Designing a nanobody against a RelE/ParE family toxin

The target is a RelE/ParE family toxin from a type II toxin-antitoxin system of Ruminococcus flavefaciens.

Target sequence: MDIIYRSKNVEKQCRDLKKAQKDFASFGEKIIAKINLIESMNSFSDIMNYSPFHCHKLSGKLKDYWSIYVNGRKCSLRMIIAPVDDNGQIVASDYDFANTCKLLNIVLIEEVSNHYE

The site combines the target's N-terminal strand, loop and helix with a strand and loop from much later in the chain. The binder is a 119-residue nanobody, numbered sequentially rather than by an antibody scheme.

Starting nanobody: QVKLEESGGGLVQAGRSLRLSCAASEHDLSPFAMGWFRQAPGKERESVAVITLVRDKPSYADSVKGRFTISRDNAKKTLYLQMNSLKPEDTAVYYCAAIYAYNRNSVSWGQGTQVTVSS

Folding the sequences together gives this model.
């Protein structure tokens, strides 16, 4: 998949090991590894179906965003992501999204944070 | 939002070339795409050329295909529009744009640079 980032800071947190370790300590390596895994996937459907991610839809201010785990359940660190179309629009999760997500090959990394937004 | 500053506009004879530049200020947010738009008097602003940053893939309005080329210089953080074989119909204010990925279009605009093509 192609990965886009909300900001230069988020991009460095996801791609530069020194920055990732500075901001997230030992979890920095896990962030880098998850980004590499996402790059190897074909569609947003693959993210949703990868059980270790615990991918789930968000609501409220983060409508049409999704959350994945950086580490297991006891770690509060999350990657906040969204599927993006070829026009740069975040794609809304509607009743047909299970089919639509198989065609979406761009993912936005909005933030890596402790999961309260 | 990023601050965008266009330059390189002016008065030019038909059939000649002009190169527009857009300098982007240092900015935290990363756009999905950058582009050039234009607005002629009494008309709506229209897309001229857009380049996606993730794929470095350009797209052009039909009216400028084969004459205009969008490009980026990553080292200088500058967007370019090379305009060849200019026509009087290309006369407009040209705007640099940064397009951000959101639920709806979010665009940061430059102030614009005037391009005037005389016969």
């Amino acid at each position: 998949m192609d990965i886009i980032y909300r900001s230069k800071n988020v991009e460095k947190q996801c791609r530069d090991l020194k920055k990732a370790q500075k901001d997230f300590a030992s979890f920095g390596e896990k962030i880098i590894a998850k980004i590499n895994l996402i790059e190897s996937m074909n569609s947003f459907s693959d993210i949703m179906n990868y059980s270790p991610f615990h991918c789930h839809k968000l609501s409220g201010k983060l409508k049409d965003y999704w959350s994945i785990y950086v580490n297991g359940r006891k770690c509060s660190l999350r990657m906040i992501i969204a599927p993006v179309d070829d026009n740069g629009q975040i794609v809304a999760s509607d009743y047909d999204f299970a089919n639509t997500c198989k065609l979406l090959n761009i993912v936005l990394i909005e933030e890596v944070s402790n999961h309260y937004e | 939002q990023v601050k965008l500053e266009e330059s390189g506009g002016g008065l030019v004879q038909a059939g000649r070339s002009l190169r527009l530049s857009c300098a982007a200020s240092e900015h935290d947010l990363s756009p999905f795409a950058m582009g050039w738009f234009r607005q002629a008097p009494g008309k709506e602003r229209e897309s001229v050329a857009v380049i996606t940053l993730v794929r470095d893939k350009p797209s052009y309005a039909d009216s400028v295909k084969g004459r205009f080329t969008i490009s980026r210089d990553n080292a200088k953080k500058t967007l370019y529009l090379q305009m060849n074989s200019l026509k009087p119909e290309d006369t407009a204010v040209y705007y640099c744009a940064a397009i951000y990925a959101y639920n709806r279009n979010s665009v940061s605009w430059g102030q614009g640079t005037q391009v005037t093509v005389s016969s």

Initially, CDR1 runs along target R6 to K8 and also reaches target V84 to G88. CDR2 meets target D2, I4, D86 and neighbours, while CDR3 touches target R6, I90 and nearby residues. All mutations are in the nanobody. Every structure and every change in binding here is computed, not measured.

1. Is there any binding benefit from L29K/F32Y? None: the pair is predicted to be a large liability. In CDR1, L29 rests against target R6 and F32 against target V84, D86, N87 and G88. The variant cannot be placed reliably on the target. Lysine may be repelled by the arginine, and tyrosine's hydroxyl may not fit the phenylalanine's niche.

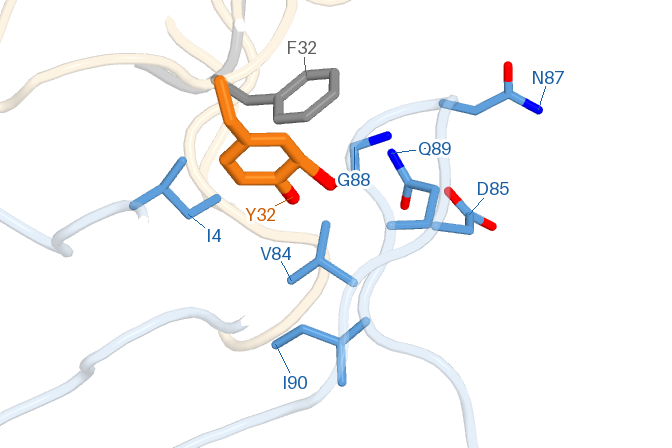
F32Y near target V84, N87 and G88, with the old side chain gray, the new one orange and target residues blue. Only one of the repeated predictions is pictured each time, with dashes for its possible hydrogen bonds; only those that persist from model to model count as bonds in the text.

2. Is binding tighter or looser after H27E/Y102S? Tighter, by prediction, and this becomes the best design so far. CDR1 position 27 keeps its backbone hydrogen bond to target K8, whose charge may suit glutamate. In CDR3, serine gives up tyrosine's contact with target R6, and its backbone pairs with target G88 instead of I90. Binder D28 gains a hydrogen bond to target S7, although binder S30, A101 and N105 lose contacts. Neither mutation can be credited alone.

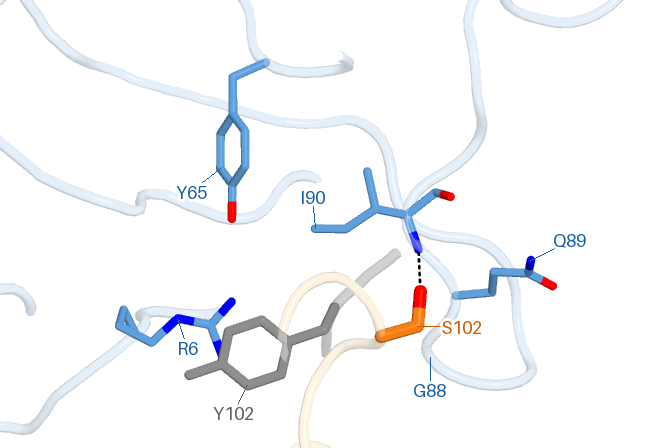
Y102S beside target R6, G88, Q89 and I90.

3. Is the F32I/A101E version a better binder than the best design so far? No, it is predicted to be far poorer, with no dependable binding geometry. Isoleucine replaces the flat ring lying on target V84 to G88. In CDR3, A101 only grazes target R6, G88 and L108, and a charged glutamate may be hard to accommodate in that partly nonpolar space.

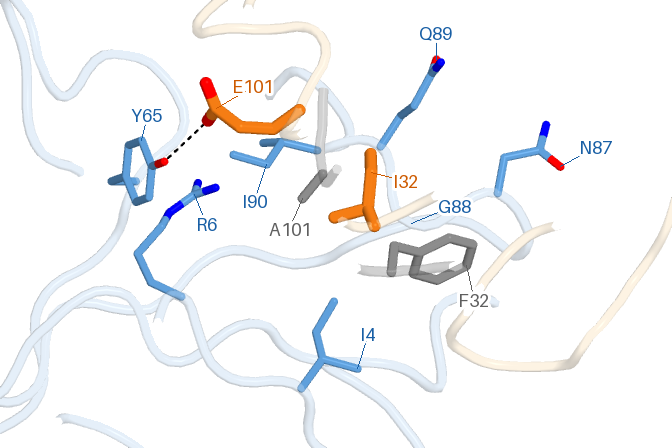
F32I and A101E with target I4, R6 and N87 to I90.

4. Does R55N/A101E bring any benefit? No, the prediction is a heavy loss, and the nanobody's position becomes uncertain. R55 in CDR2 forms salt bridges with target D2 and D86, hydrogen bonds to target N105 and leans on target I106. Short, neutral asparagine cannot supply those salt bridges, but A101E is present again and could also be responsible.

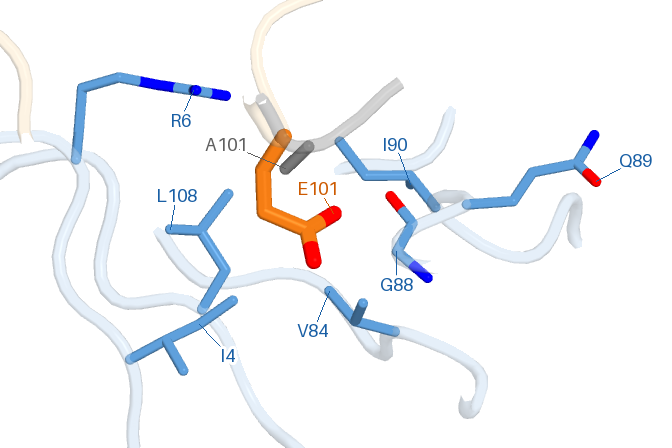
A101E, laid onto the earlier design's pose, near target R6, V84, G88 and L108.

5. Tighter or looser with D28N/L29P? Much looser, as modelled. D28 in CDR1 hydrogen bonds to target S7 and the backbones of target K8 and N9, whereas asparagine merely brushes S7 and K8. P29 still contacts target R6. The lost charge may matter, or proline may bend the loop away from its bonding partners.

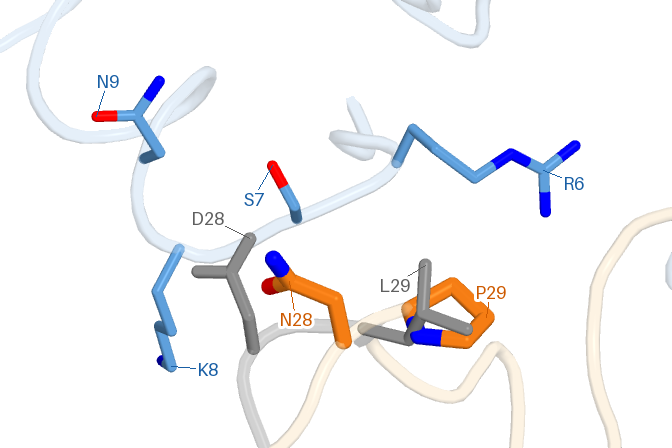
D28N and L29P alongside target R6 to N9.

6. Would L29A/R55L make a better binder? No, a far poorer one is predicted, and no trustworthy complex emerges. Alanine removes most of the side chain that meets target R6. Leucine at 55 might still reach target I106, but it has no charge to offer target D2 and D86. Either loss could explain the result.

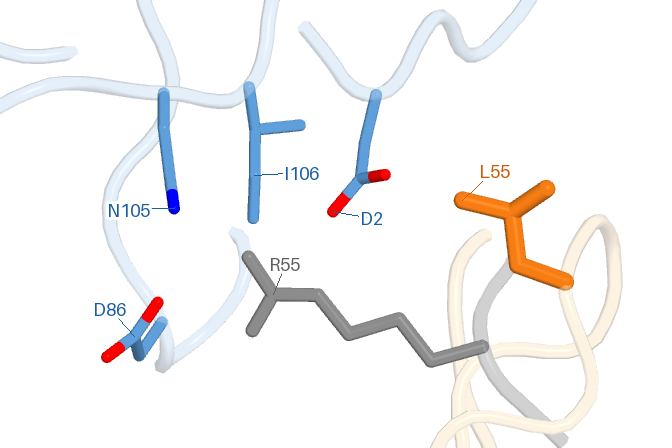
R55L near target D2, D86, N105 and I106.

7. Is anything gained from V54E/A101I? No, predicted binding falls sharply. V54 in CDR2 touches target D2 and I4; glutamate keeps only I4 and may be repelled by D2. I101 reaches much more than alanine did, contacting target I4, V84, G88, I90 and L108 and bonding through its backbone to target R6. However, binder F32 loses target V84, S102 loses its bond to target G88, and N103 loses target I90. The added bulk may displace its neighbours.

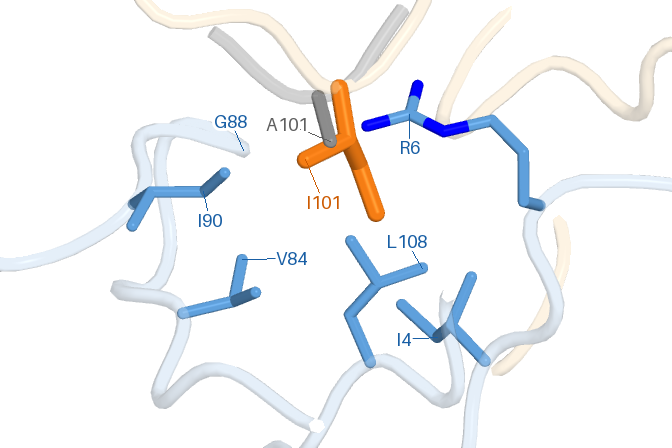
A101I among target I4, R6, V84, G88, I90 and L108.

8. Does S30T/F32L tighten or loosen binding? It is expected to loosen it greatly, leaving no convincing bound arrangement. S30 in CDR1 pairs with the backbone of target R6 and hydrogen bonds to that of target K8. Threonine keeps the hydroxyl and adds a methyl, while leucine removes the aromatic ring from target V84 to G88. The ring seems the larger chemical loss, though the pair cannot establish that.

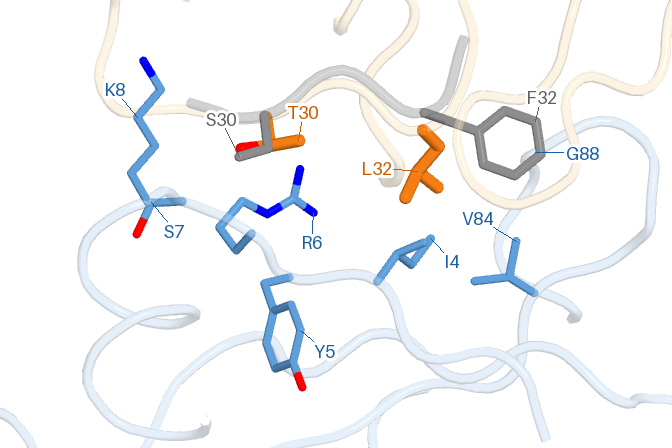
F32L and S30T with target I4 to K8, V84 and G88.

9. Does E27P/D28H outperform the best design so far? No, it is a poorer binder in the prediction. The backbone bond from position 27 to target K8 disappears, as do the bonds from position 28 to target S7, K8 and N9, leaving only glancing contact. Proline restricts the backbone, and both negative charges near K8 are gone, which plausibly weakens this edge of CDR1.

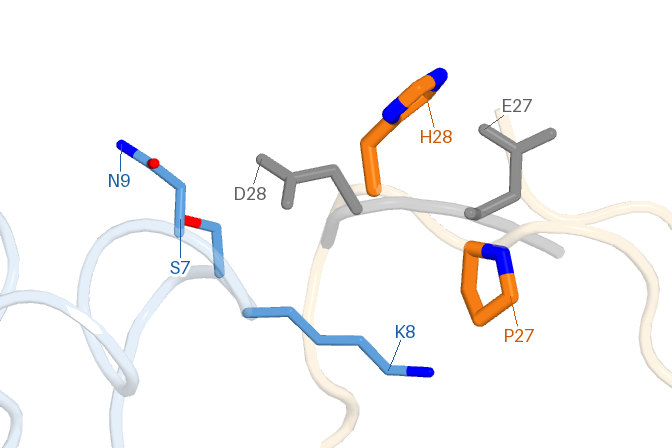
D28H and E27P next to target S7, K8 and N9.

10. Any benefit from D28G/S102A? None; the pair is a predicted liability. Glycine retains the backbone pairing with target K8 but loses the bonds to target S7 and N9. A102 bonds through its backbone to target I90 as well as G88. Binder S30 regains contact with target S7, while N103 leaves target I90. The gains apparently do not cover the losses, and glycine may also make CDR1 floppier.

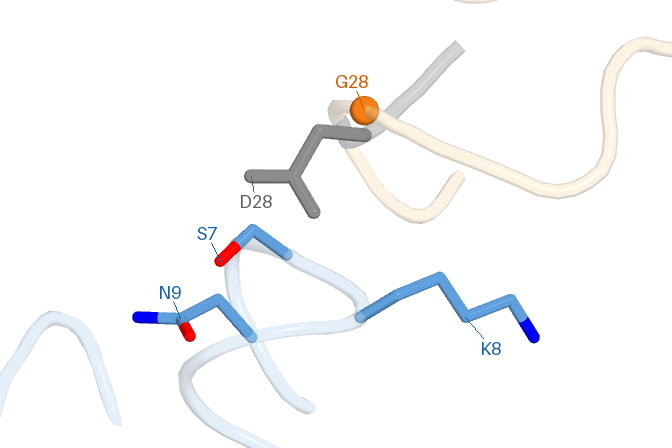
D28G beside target S7, K8 and N9.

11. Is the hold tighter or looser after S30E/A101Q? Far looser, the prediction says, and the complex cannot be modelled with confidence. Glutamate replaces the small serine bonded to the backbones of target R6 and K8, and may be repelled by nearby target E11. Glutamine is neutral but, like the other replacements at 101, may be too large for the space by target G88 and L108.

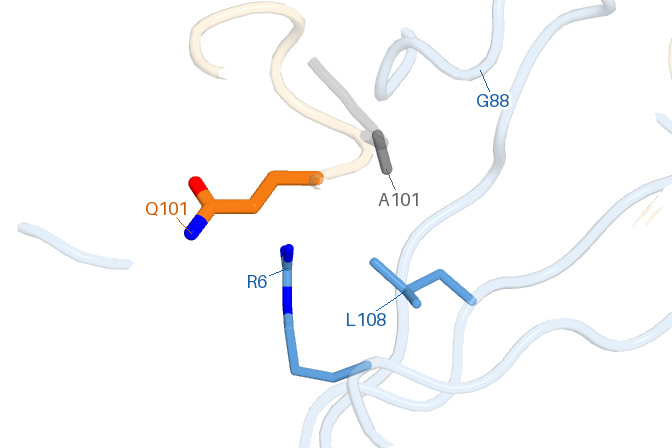
A101Q near target R6, G88 and L108.

12. Is the L29E/Y100N version the better binder? No, it is computed to be much poorer. Glutamate might seem a natural partner for target R6, yet it only skims R6 and S7 where leucine made firm contact. CDR3 position 100 has just faint contact with target R6 and G88, before and after. Binder S30 gains target S7, but F32 loses target V84. Leucine's nonpolar surface may suit the arginine's stem better, or Y100 may support the loops.

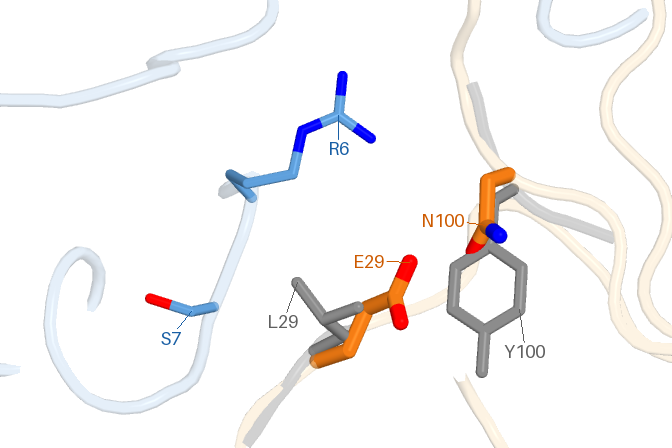
L29E and Y100N with target R6 and S7.

13. Does binding benefit from S30I/N103T? Yes, there is a predicted benefit, and this is now the best design so far. Isoleucine gives up serine's hydrogen bond to target K8 but keeps the backbone pairing with target R6 and nestles against target Y5, S7, K8 and E11. In CDR3, T103 touches target I90 as asparagine did. The broader contact at 30 is the likelier cause, although it is not tested alone.

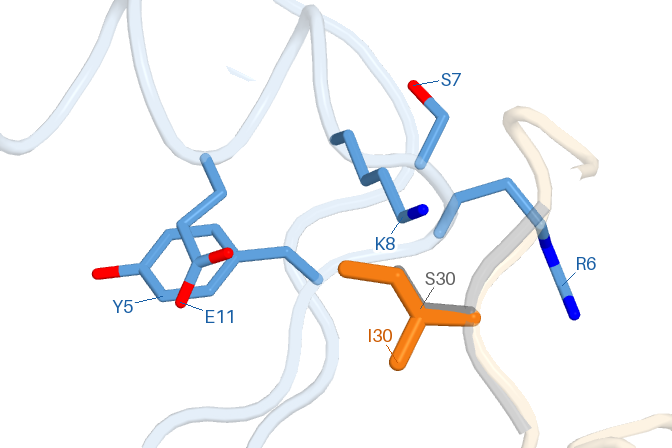
S30I among target Y5, R6, S7, K8 and E11.

14. Tighter or looser after F32L/R104N? Much looser, by prediction. F32 now covers target V84, D86, N87, G88 and I106, whereas leucine reaches only target I4 and G88. Binder S102 also loses its backbone bond to G88. CDR3 position 104 has no lasting contact with the target in either form, so the missing ring is the probable cause, though an indirect effect of R104N remains possible.

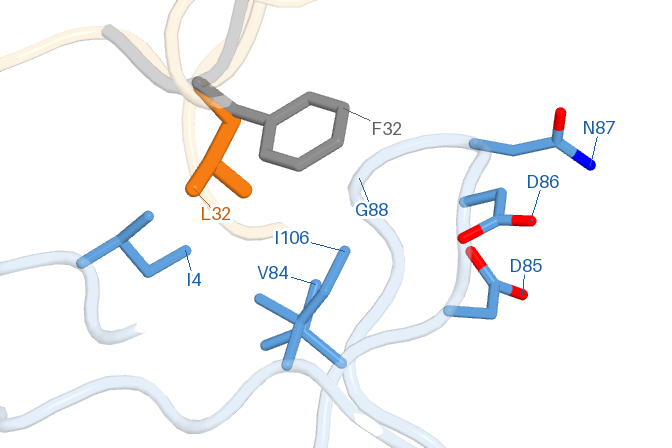
F32L near target I4, V84 to G88 and I106.

15. Is D28S/S102R a better binder than the best design so far? No, they are predicted to be on par, and the variant is not kept. S28 retains only the backbone pairing with target K8. R102 keeps its backbone bond to target I90, loses that to G88 and brings a positive charge close to target R6. Binder E26 loses a salt bridge to target K8 and F32 loses target I106, while binder N105 gains a bond to the backbone of target N87. The contacts do not explain why so much loss costs so little.

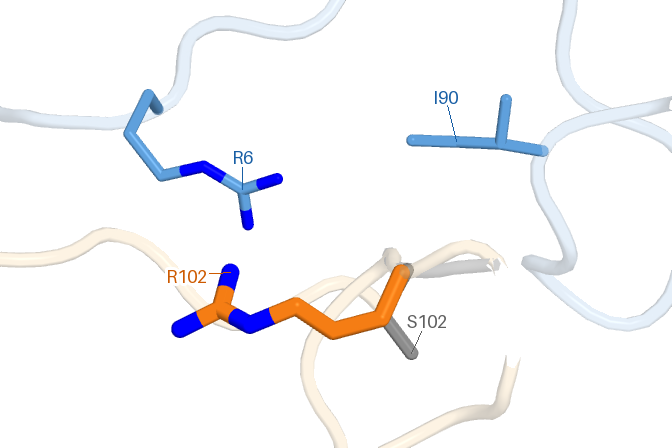
S102R beside target R6 and I90.

16. Is there any benefit from I30Y/S102Y? None: a large loss is predicted. Y30 keeps isoleucine's contacts, adds side-chain contact with target R6 and hydrogen bonds to target E11. Y102 lies against target R6, I90 and L108 but forfeits the backbone bonds to target G88 and I90. Binder D28 also loses a bond to the backbone of target K8. The bulky rings may add surface at the expense of close backbone pairing.

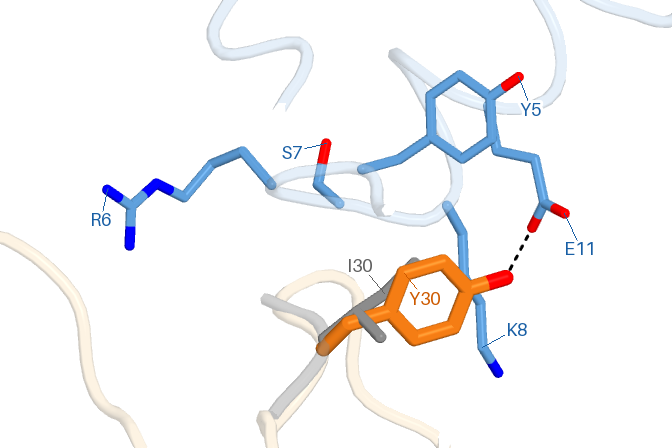
I30Y among target Y5 to K8 and E11.

The best design overall is variant 13, carrying H27E/S30I/Y102S/N103T. It is predicted to bind far better than the starting nanobody, with a confidently modelled interface.

Final nanobody: QVKLEESGGGLVQAGRSLRLSCAASEEDLIPFAMGWFRQAPGKERESVAVITLVRDKPSYADSVKGRFTISRDNAKKTLYLQMNSLKPEDTAVYYCAAIYASTRNSVSWGQGTQVTVSS

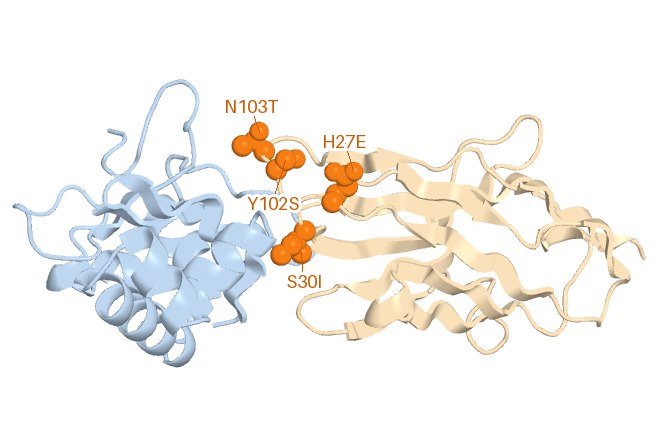
The whole final complex, with the target pale blue, the binder pale orange and side chains that differ from the start as orange spheres.

What does this target want from a binder? Because mutations came in pairs, preferences at single positions are inferences. The predictions favor a CDR1 that hydrogen bonds along target R6 to N9, with acidic residues at binder positions 26 to 28 near target K8. Aspartate at 28 is well connected, though serine is tolerated alongside S102R. They also favor leucine at 29 against target R6, isoleucine at 30 against target Y5, S7, K8 and E11, and phenylalanine at 32 over target V84 to G88 and I106.

In CDR2, the predictions favor valine at 54 by target I4 and arginine at 55 between target D2 and D86. In CDR3, they favor alanine at 101, serine at 102 with its backbone paired to target G88 and I90, and threonine at 103 against I90.

They argue against replacing L29, F32 or R55, enlarging A101, putting proline into this stretch of CDR1, or placing an acid beside target D2. Extra bulk is also suspect wherever it costs backbone hydrogen bonds.